# Substitutions in a minibinder against a Mycobacterium avium complex transcriptional regulator

The target is a transcriptional regulator from the Mycobacterium avium complex, possibly a single domain of it.

Target sequence: MEFWPTAAIRSALQGGDIATWKRIAGALKRDPYGRTARQVEEVLEGTRPYGIAKALWEVLERARTHLEANERAEVARHVRLLIDRSGLAPQEFASRIGVTAEELDGYLDGSTSPTAALMIRIRRLSDRFVKVKSARSAEAN

Starting binder: SEAERIEEALDRLFLATIEYYKKELKKLRRRLRRVKGDPEKREEVEEQIEELQEEKSSDLAEIFMAYFDLEDGEEGEAIRVLERFAQ

This is the structural model for those sequences.
Amino acid sequence: MEFWPTAAIRSALQGGDIATWKRIAGALKRDPYGRTARQVEEVLEGTRPYGIAKALWEVLERARTHLEANERAEVARHVRLLIDRSGLAPQEFASRIGVTAEELDGYLDGSTSPTAALMIRIRRLSDRFVKVKSARSAEAN
Amino acid sequence: SEAERIEEALDRLFLATIEYYKKELKKLRRRLRRVKGDPEKREEVEEQIEELQEEKSSDLAEIFMAYFDLEDGEEGEAIRVLERFAQ
């Protein structure tokens, strides 16, 4: 884990060697909302956006965009799993959680994500239908 | 590997860029000394030095972004930078 004081970041922007810029960019990629990313953002907000300052802004923006897209894709995978567990058709699932089919499609393709509260509703609906299936299996035996 | 070849080319470009600007700045600093007694010409040369330093910063940042693109698997983007500077 690499720590970058604000003064070290300012020095790198002023004195700049490629190895130092690569190390900062690596830290931004590994943790684009972490401590180093916040410190870089603070330094860059006080800097004219050209040369290496502009390049590091772009690195940070790309890293954050990639992370957020990956997070939405992971949420989409979990929503798909919960729908599959329920045995409900997607249109019926959408109706029962109070969203349109279009909104559910957005969650499933990762273009949007449910709120945290809606994610709980999705989980609870899925759990309810799993329990119904288990109860039916137990009665048949 | 192709990525290693591209990186070696970027290393060469980076060093050549540093050397190019070192030489050009040296020329302007010599001229600045020659026009020291003419305030208007001195101002002109100082502005040229500033512009050259901005060009250096921009070129080095573009080369830096090519390394970053290469690490991300965007070899085509890195090659385009190499081609731009070859012209």
């Amino acid at each position: 884990m690499e720590f970058w004081p604000t003064a070290a970041i300012r020095s790198a922007l002023q004195g700049g060697d490629i190895a130092t810029w690569k190390r900062i960019a690596g830290a931004l990629k590994r943790d684009p909302y972490g401590r180093t990313a916040r410190q870089v953002e603070e330094v860059l907000e006080g800097t004219r956006p050209y040369g290496i300052a502009k390049a590091l802004w772009e690195v940070l923006e790309r890293a954050r965009t990639h992370l957020e897209a990956n997070e939405r894709a992971e949420v989409a995978r979990h929503v798909r799993l919960l729908i599959d567990r329920s045995g409900l058709a997607p249109q019926e699932f959408a109706s029962r959680i109070g969203v349109t089919a279009e909104e559910l499609d957005g969650y499933l393709d990762g273009s949007t994500s449910p709120t945290a509260a809606l994610m709980i509703r999705i989980r609870r609906l899925s759990d309810r239908f799993v329990k119904v299936k288990s109860a039916r299996s137990a009665e048949a035996n | 590997s192709e990525a290693e070849r591209i990186e070696e080319a970027l290393d060469r470009l980076f060093l050549a860029t540093i050397e190019y600007y070192k030489k050009e700045l040296k020329k302007l600093r010599r001229r600045l000394r020659r026009v020291k007694g003419d305030p208007e010409k001195r101002e002109e040369v100082e502005e040229q030095i500033e512009e050259l330093q901005e060009e250096k910063s921009s070129d080095l940042a573009e080369i830096f972004m090519a390394y970053f693109d290469l690490e991300d698997g965007e070899e085509g983007e890195a090659i385009r930078v190499l081609e731009r500077f070859a012209q």

All structures and binding outcomes here are computed predictions, and none has been measured.

## Glu54Tyr/Ala61Leu/Tyr67Thr

Once Glu54Tyr/Ala61Leu/Tyr67Thr is introduced, the predicted interaction with the target weakens. In the starting binder, Glu54 grazes target Tyr50, Ala61 rests against target Gly51, and Tyr67 lies against target Ile18 and Lys22. The variant cannot be placed reliably on the target, so its contacts are unknown and no single substitution can be blamed. The starting design remains the incumbent, the best design so far.

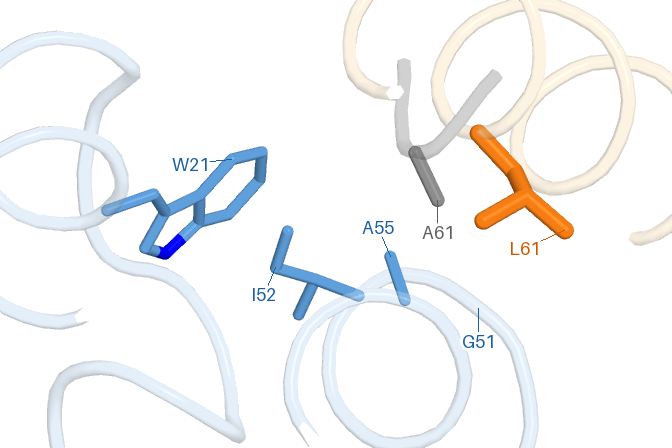
Ala61Leu near target Trp21, Gly51, Ile52 and Ala55, with the old side chain gray, the new one orange and target residues blue. Here and below, any dashes link polar atoms that lie close in one sampled model; the text goes by what most predictions agree on, which may be fewer bonds.

## Tyr67Gln

The Tyr67Gln variant is predicted to be affinity-neutral. Glutamine gives up the ring's contact with target Ile18 and only brushes Lys22. Binder Glu7 also loses its salt bridge to Lys22, while binder Met65 gains contact with target Arg62. The aromatic ring at position 67 appears dispensable, and the incumbent stands.

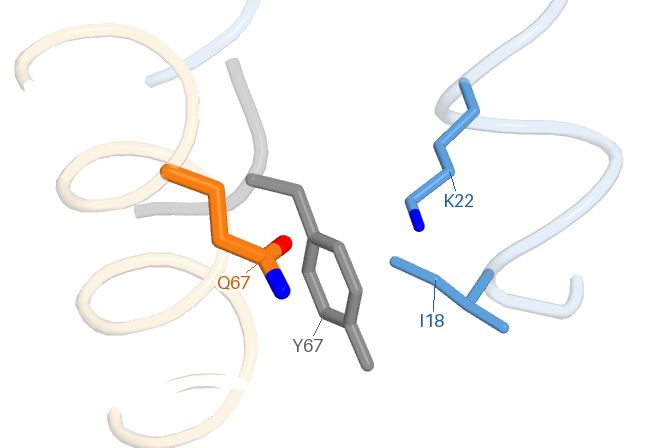
Tyr67Gln beside target Ile18 and Lys22.

## Ala3Lys/Ser58Glu/Met65Val

In the Ala3Lys/Ser58Glu/Met65Val mutant, modelled binding is preserved. Position 3 makes no lasting target contact, and position 58 trades a glancing contact with target Gly51 for one with Lys54. Met65 lies against target Ala55, Glu58 and Val59, whereas the shorter valine only skims Glu58 and Arg62. New contacts from binder Phe14 to target Trp21 and binder Ser57 to target Tyr50 may compensate. Nothing is carried forward.

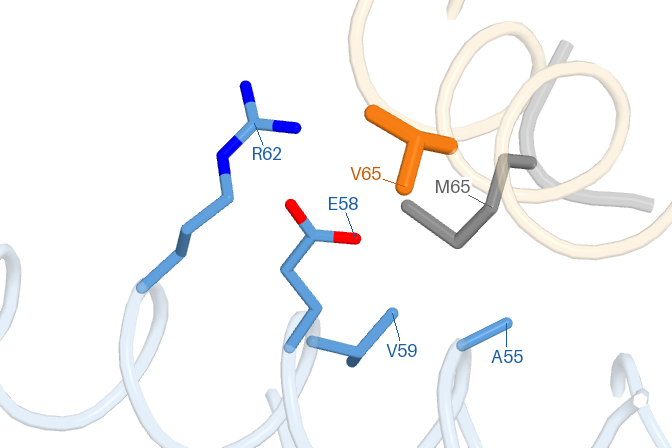
Met65Val with target Ala55, Glu58, Val59 and Arg62.

## Phe64Trp

With Phe64Trp, the binder is expected to rank alongside the incumbent. Phe64 sits in a largely hydrophobic patch formed by target Ile18, Trp21, Lys22, Ala25, Ile52, Ala55 and Leu56. The larger tryptophan keeps only Trp21 and Ile52. Binder Leu60 loses Trp21, but binder Ser57 gains a hydrogen bond to the Ile52 backbone, and Ala61 also reaches Ile52. Extra bulk seems to redistribute contacts without net benefit, and Phe64 stays.

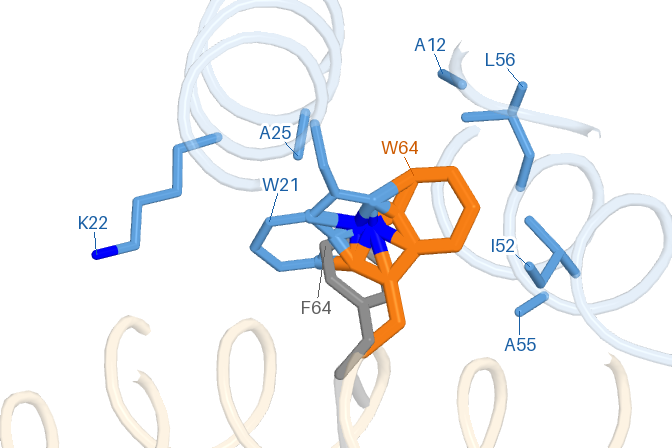
Phe64Trp among target Trp21, Lys22, Ala25, Ile52, Ala55 and Leu56.

## Leu60Glu/Met65Tyr/Tyr67Asn

With Leu60Glu/Met65Tyr/Tyr67Asn, predicted binding suffers. The incumbent's Leu60 contacts target Trp21, Met65 covers target Ala55, Glu58 and Val59, and Tyr67 meets target Ile18 and Lys22. No dependable arrangement emerges for the variant, which is dropped. A carboxylate beside Trp21 could be costly to strip of water, although the other substitutions may contribute.

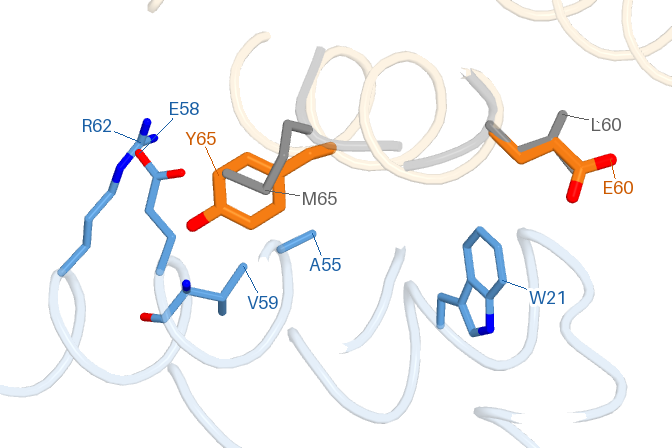
Met65Tyr and Leu60Glu laid onto the earlier design's pose, with target Trp21, Ala55, Glu58, Val59 and Arg62.

## Phe14Val/Ala61Trp/Tyr67Gln

Once Phe14Val/Ala61Trp/Tyr67Gln is introduced, the computed interaction weakens. The variant's placement is uncertain, and it is set aside. Tyr67Gln is neutral alone, so suspicion falls on the other substitutions. Valine may be too short to replace Phe14 against target Ile18, or tryptophan too large where Ala61 meets target Gly51.

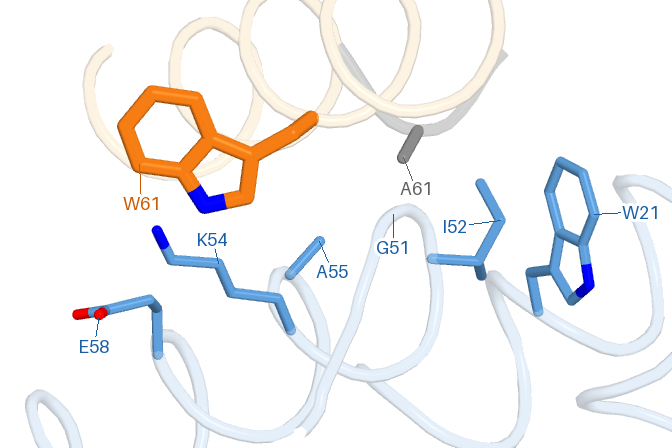
Ala61Trp near target Trp21, Gly51, Ile52, Lys54, Ala55 and Glu58.

## Phe68Met

Phe68Met is predicted to be an affinity-enhancing change. Phenylalanine contacts target Ala25, Lys29 and Val59, while methionine retains only Val59. A flexible hydrophobic chain may fit here more easily than a rigid ring, but the contacts alone do not explain the gain. This variant becomes the incumbent.

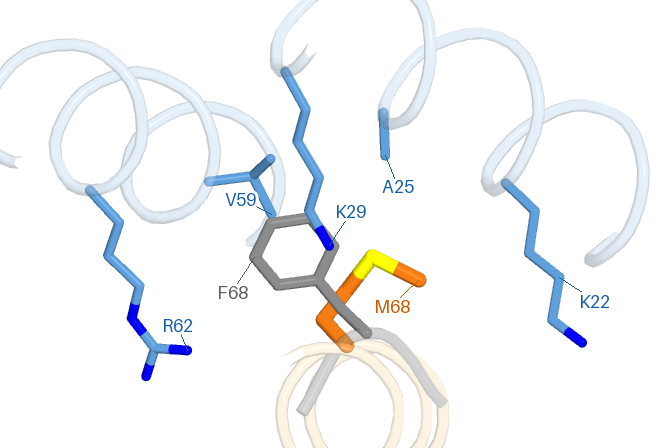
Phe68Met with target Lys22, Ala25, Lys29, Val59 and Arg62.

## Glu7Asp/Glu54Arg/Asp72Leu

In the Glu7Asp/Glu54Arg/Asp72Leu mutant, modelled binding is greatly diminished. The incumbent's Glu7 and Asp72 form salt bridges with target Lys22 and Lys29, respectively, and Glu54 meets target Tyr50 through side-chain contact and a backbone hydrogen bond. The variant has no trustworthy pose and is discarded. Leucine cannot pair with Lys29, and arginine adds positive charge near an already basic surface, so either could plausibly contribute.

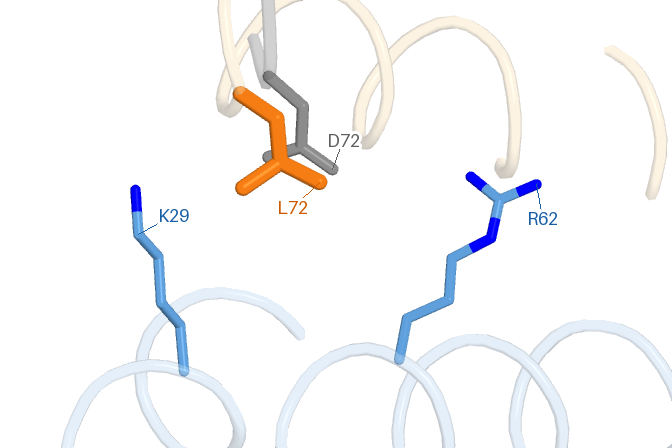
Asp72Leu beside target Lys29 and Arg62.

## Glu54Asn

With Glu54Asn, the binder is predicted to rank level with the incumbent. Asparagine preserves both the contact with target Tyr50 and the backbone hydrogen bond. These interactions apparently do not require a negative charge at binder position 54. Glutamate is retained.

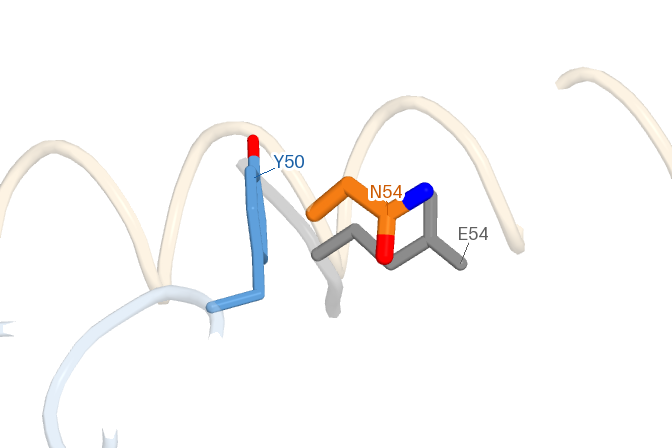
Glu54Asn beside target Tyr50.

## Tyr67Glu

With Tyr67Glu, predicted binding is unaffected. Glutamate keeps tyrosine's contacts with target Ile18 and Lys22 and adds a salt bridge to Lys22. Binder Asp11 also pairs with Lys22, and binder Phe14 reaches target Gly16 and Trp21, but binder Met68 loses target Val59. Exposed salt bridges compete with water, which may be why adding them yields no net gain. The incumbent is unchanged.

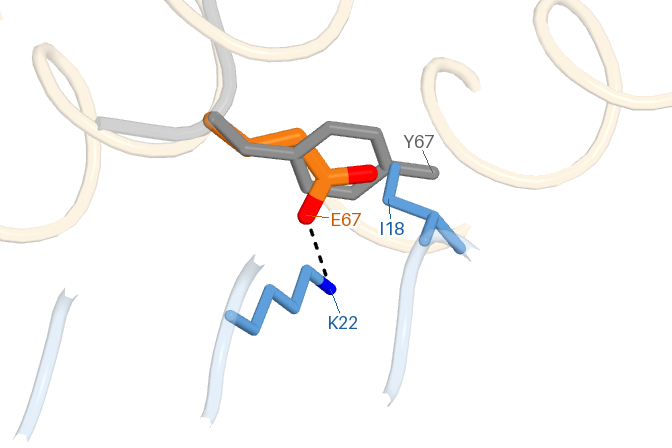
Tyr67Glu with target Ile18 and Lys22.

## Ser58Tyr/Phe64Lys/Asp69Glu

Once Ser58Tyr/Phe64Lys/Asp69Glu is introduced, the predicted interaction weakens sharply. In the incumbent, Ser58 grazes target Tyr50 and Gly51, Phe64 occupies the hydrophobic patch, and Asp69 pairs with target Arg62. The variant cannot be positioned with confidence and is dropped. The likeliest cause is a charged lysine among target Trp21, Ile52 and Leu56, though that substitution is not tested alone.

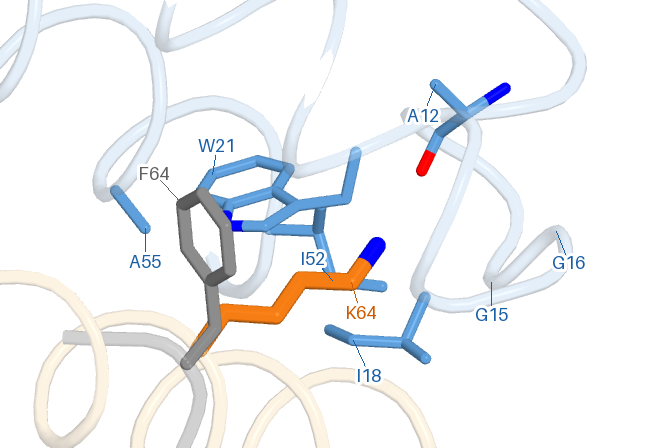
Phe64Lys near target Gly16, Ile18, Trp21, Ile52 and Ala55.

## Glu7Asp/Gln53Glu/Phe64Leu

The Glu7Asp/Gln53Glu/Phe64Leu variant is predicted to enhance affinity. Asp7 keeps the salt bridge to target Lys22, and Glu53 lightly touches target Tyr50 and Gly51, where glutamine has no steady contact. Leu64 leaves target Ile18, Trp21, Ile52 and Ala55, keeps Lys22 and Leu56, and adds Ala25 and Val59.

The binder also shifts on the target. Its Phe14 reaches Trp21, while its Asp11 and Glu50 form salt bridges with target Lys22 and Arg48, respectively. Binder Leu60, Ala61 and Met65 lose their respective contacts with Trp21, Gly51 and Ala55. A smaller hydrophobic residue at 64 may permit this reseating, but the credit belongs to the set, which is carried into the new incumbent.

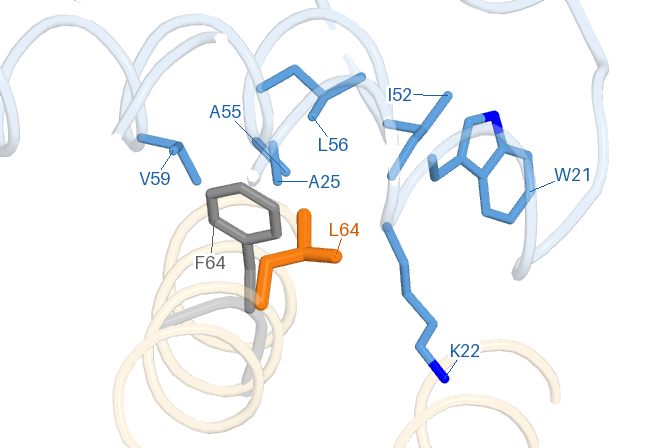
Phe64Leu, with the old binder laid onto the new pose, among target Trp21, Lys22, Ala25, Ile52, Leu56 and Val59.

## Phe14Leu/Lys56Arg/Ser58Leu

In the Phe14Leu/Lys56Arg/Ser58Leu mutant, computed binding is diminished. Leu14 still contacts target Ile18 and Trp21, Arg56 brushes target Tyr50 as well as Gly51, and position 58 still skims target Glu58 and Arg62. Binder Leu15 gains Ile18, and the salt bridge from binder Glu50 to target Arg48 disappears. These modest differences do not clearly account for the decline. The incumbent stays.

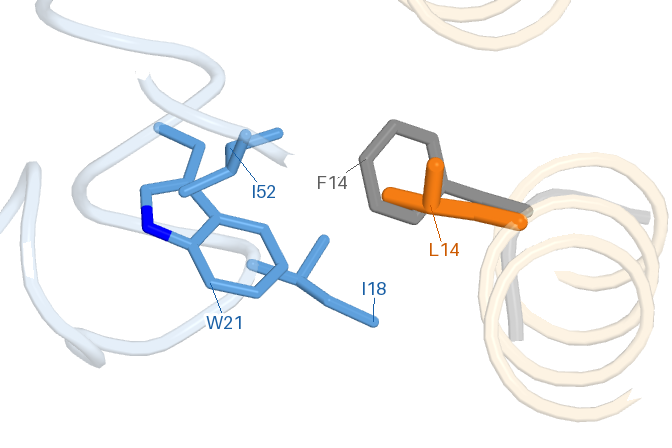
Phe14Leu with target Ile18, Trp21 and Ile52.

## Lys56Met/Ser57Thr/Ala61Phe/Met68Leu

With Lys56Met/Ser57Thr/Ala61Phe/Met68Leu, the binder is expected to rank far above the incumbent. Met56 settles against the target's Tyr50 and Gly51 loop, where lysine only grazes Gly51. Thr57 preserves serine's hydrogen bond to the Gly51 backbone and its contact with target Lys54. Phe61 extends alanine's reach from target Ala55 and Glu58 to Val59 and Arg62. Leu68 keeps target Ala25 and Lys29 but releases Gly26.

Elsewhere, binder Phe14 gains target Ile52, and target Tyr50 acquires a hydrogen bond with binder Arg29 and closer contact with binder Glu53. Binder Glu50 and Glu54 lose their salt bridges to target Arg48 and Lys54, and Glu54 escapes a like-charge approach to target Glu58. Broader hydrophobic coverage plausibly explains the gain, though no substitution is isolated. The whole set enters the incumbent.

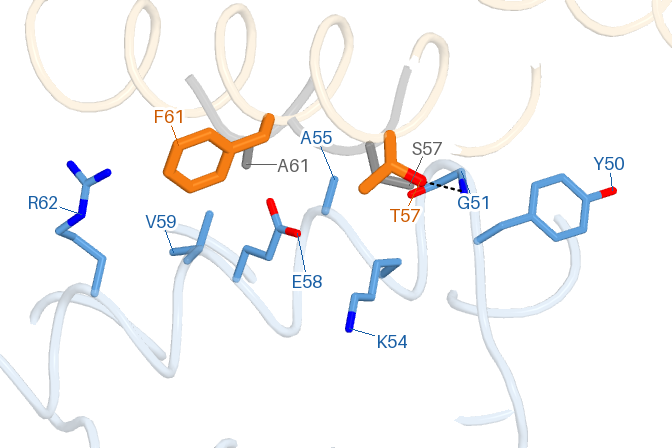
Ser57Thr and Ala61Phe with target Tyr50, Gly51, Lys54, Ala55, Glu58, Val59 and Arg62.

## Asp7Glu/Leu60Met/Phe61Leu/Glu71Ala

With Asp7Glu/Leu60Met/Phe61Leu/Glu71Ala, modelled binding is essentially unaffected. Glu7 still pairs with target Lys22, and Met60 matches leucine's contacts with target Gly51 and Ile52. Leu61 keeps target Ala55 and Glu58 but loses Val59 and Arg62, and Ala71 gives up a faint contact with target Arg30. Binder Phe14 loses Ile52, while the binder's Ile18 meets the target's Ile18. Conserved chemistry at the main contacts probably explains the tolerance, and the incumbent holds.

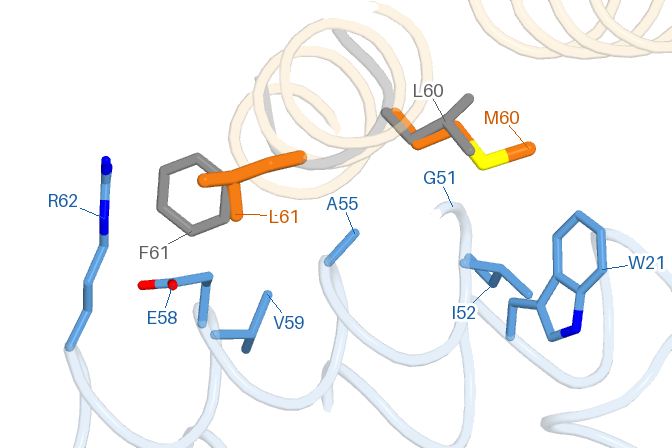
Phe61Leu and Leu60Met with target Gly51, Ile52, Ala55, Glu58, Val59 and Arg62.

## Glu77Ala

Once Glu77Ala is introduced, the predicted interaction persists unaltered. Position 77 lies in the binder's third helix, and neither side chain makes a steady target contact, consistent with the neutral result. The substitution is not kept.

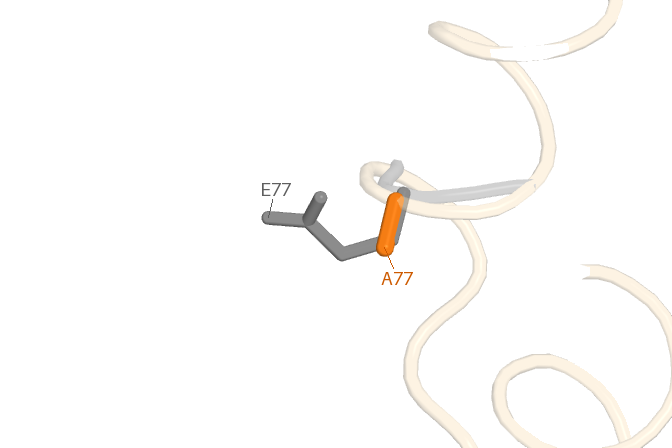
Glu77Ala, with no target residue close enough to be drawn.

## Glu53Asp/Phe61Tyr/Tyr67Ser

The Glu53Asp/Phe61Tyr/Tyr67Ser variant is predicted to reduce affinity. Asp53 leaves target Tyr50 for a salt bridge with Lys54, Tyr61 loses target Ala55, and Ser67 still contacts target Lys22. Binder Asp11 and Leu68 gain target Ile18 and Gly26, respectively. However, binder Arg29 and Met56 both lose Tyr50, and Thr57 loses its hydrogen bond to the target's Gly51 backbone. A loosened grip on this loop is a reasonable explanation, and the variant is dropped.

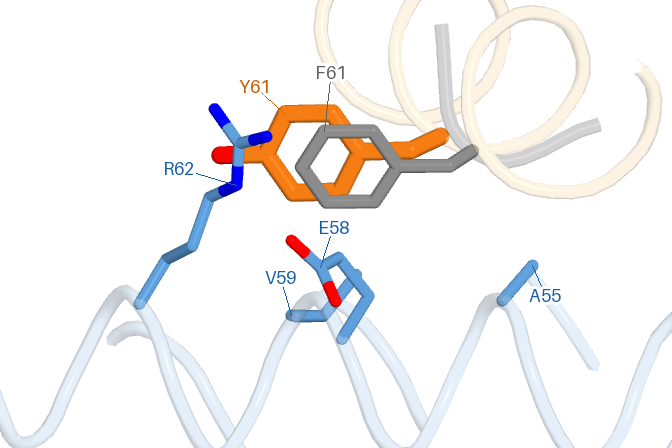
Phe61Tyr with target Ala55, Glu58, Val59 and Arg62.

## Phe61Leu

In the Phe61Leu mutant, computed binding is preserved. Leucine covers target Ala55, Glu58 and Val59, losing only Arg62. In this pose, position 61 therefore seems not to need an aromatic ring, and phenylalanine alone is unlikely to explain the earlier large gain unless leucine supplies the same benefit. Phe61 stays in the incumbent.

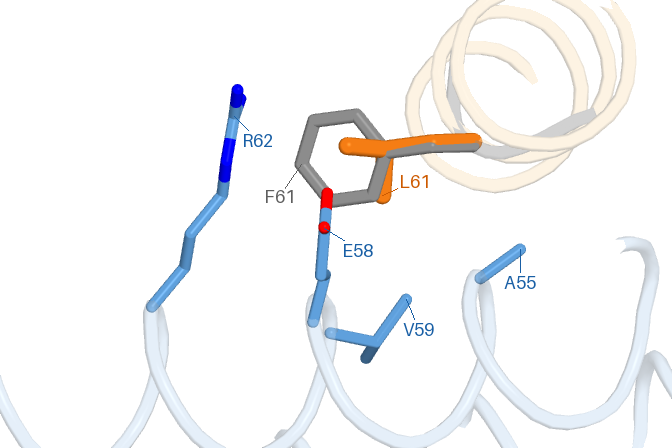
Phe61Leu beside target Ala55, Glu58, Val59 and Arg62.

## Thr17Ala/Glu71Gln/Leu82Ile

With Thr17Ala/Glu71Gln/Leu82Ile, the binder is expected to rank alongside the incumbent. Positions 17 and 82 make no lasting target contact before or after. Position 71 exchanges a light touch on target Arg30 for equally light ones on Lys22 and Gly26. These changes appear peripheral, and none is adopted.

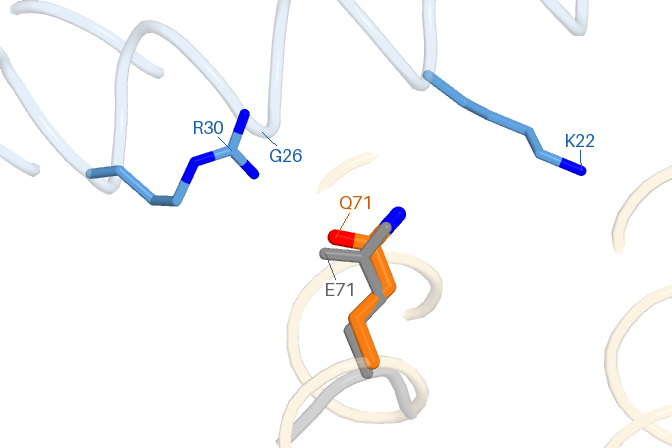
Glu71Gln near target Lys22, Gly26 and Arg30.

## The resulting design

The best design overall differs from the start by Glu7Asp/Gln53Glu/Lys56Met/Ser57Thr/Ala61Phe/Phe64Leu/Phe68Leu. It is predicted to bind far better than the starting binder, with a confidently modelled interface.

Final binder: SEAERIDEALDRLFLATIEYYKKELKKLRRRLRRVKGDPEKREEVEEQIEELEEEMTSDLFEILMAYLDLEDGEEGEAIRVLERFAQ

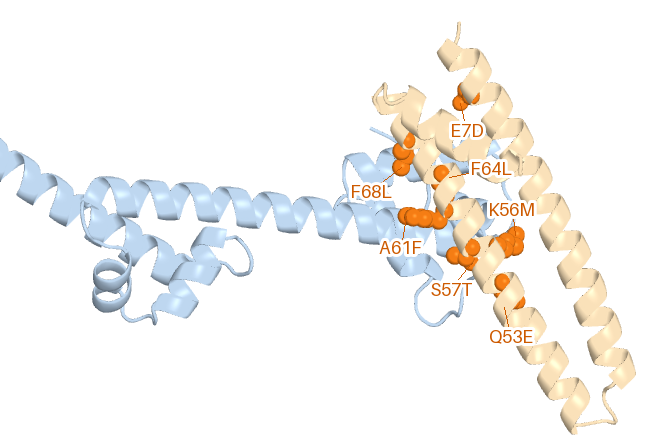
The whole final complex, with the target pale blue, the binder pale orange and side chains that differ from the start as orange spheres.

## What this target wants from a binder

The predictions favor a hydrophobic face on the binder's second helix. Leu64 meets target Ala55, Leu56 and Val59, and Leu68 meets Ala25 and Lys29; aliphatic side chains at both positions accompany the gains. Position 61 takes phenylalanine or leucine in the final pose, and position 60 takes leucine or methionine. From the first helix, Phe14 covers target Ile18, Trp21 and Ile52, helped by Leu15 and the binder's own Ile18.

They also favor holding the target's Tyr50 and Gly51 loop, through close contact from binder Glu53 and Met56 and hydrogen bonds from Arg29 and Thr57. Acidic residues at binder positions 7, 11 and 72 complement target Lys22 and Lys29, although extra salt bridges do not reliably help. Positions 67, 71 and 77 are comparatively permissive.

The changes to avoid are charges at binder positions 60 or 64, a smaller residue at 14, tryptophan or tyrosine at 61, and loss of the acid at 72. Each appears only in combination with other substitutions, so these cautions are inferences from variants predicted to bind less well.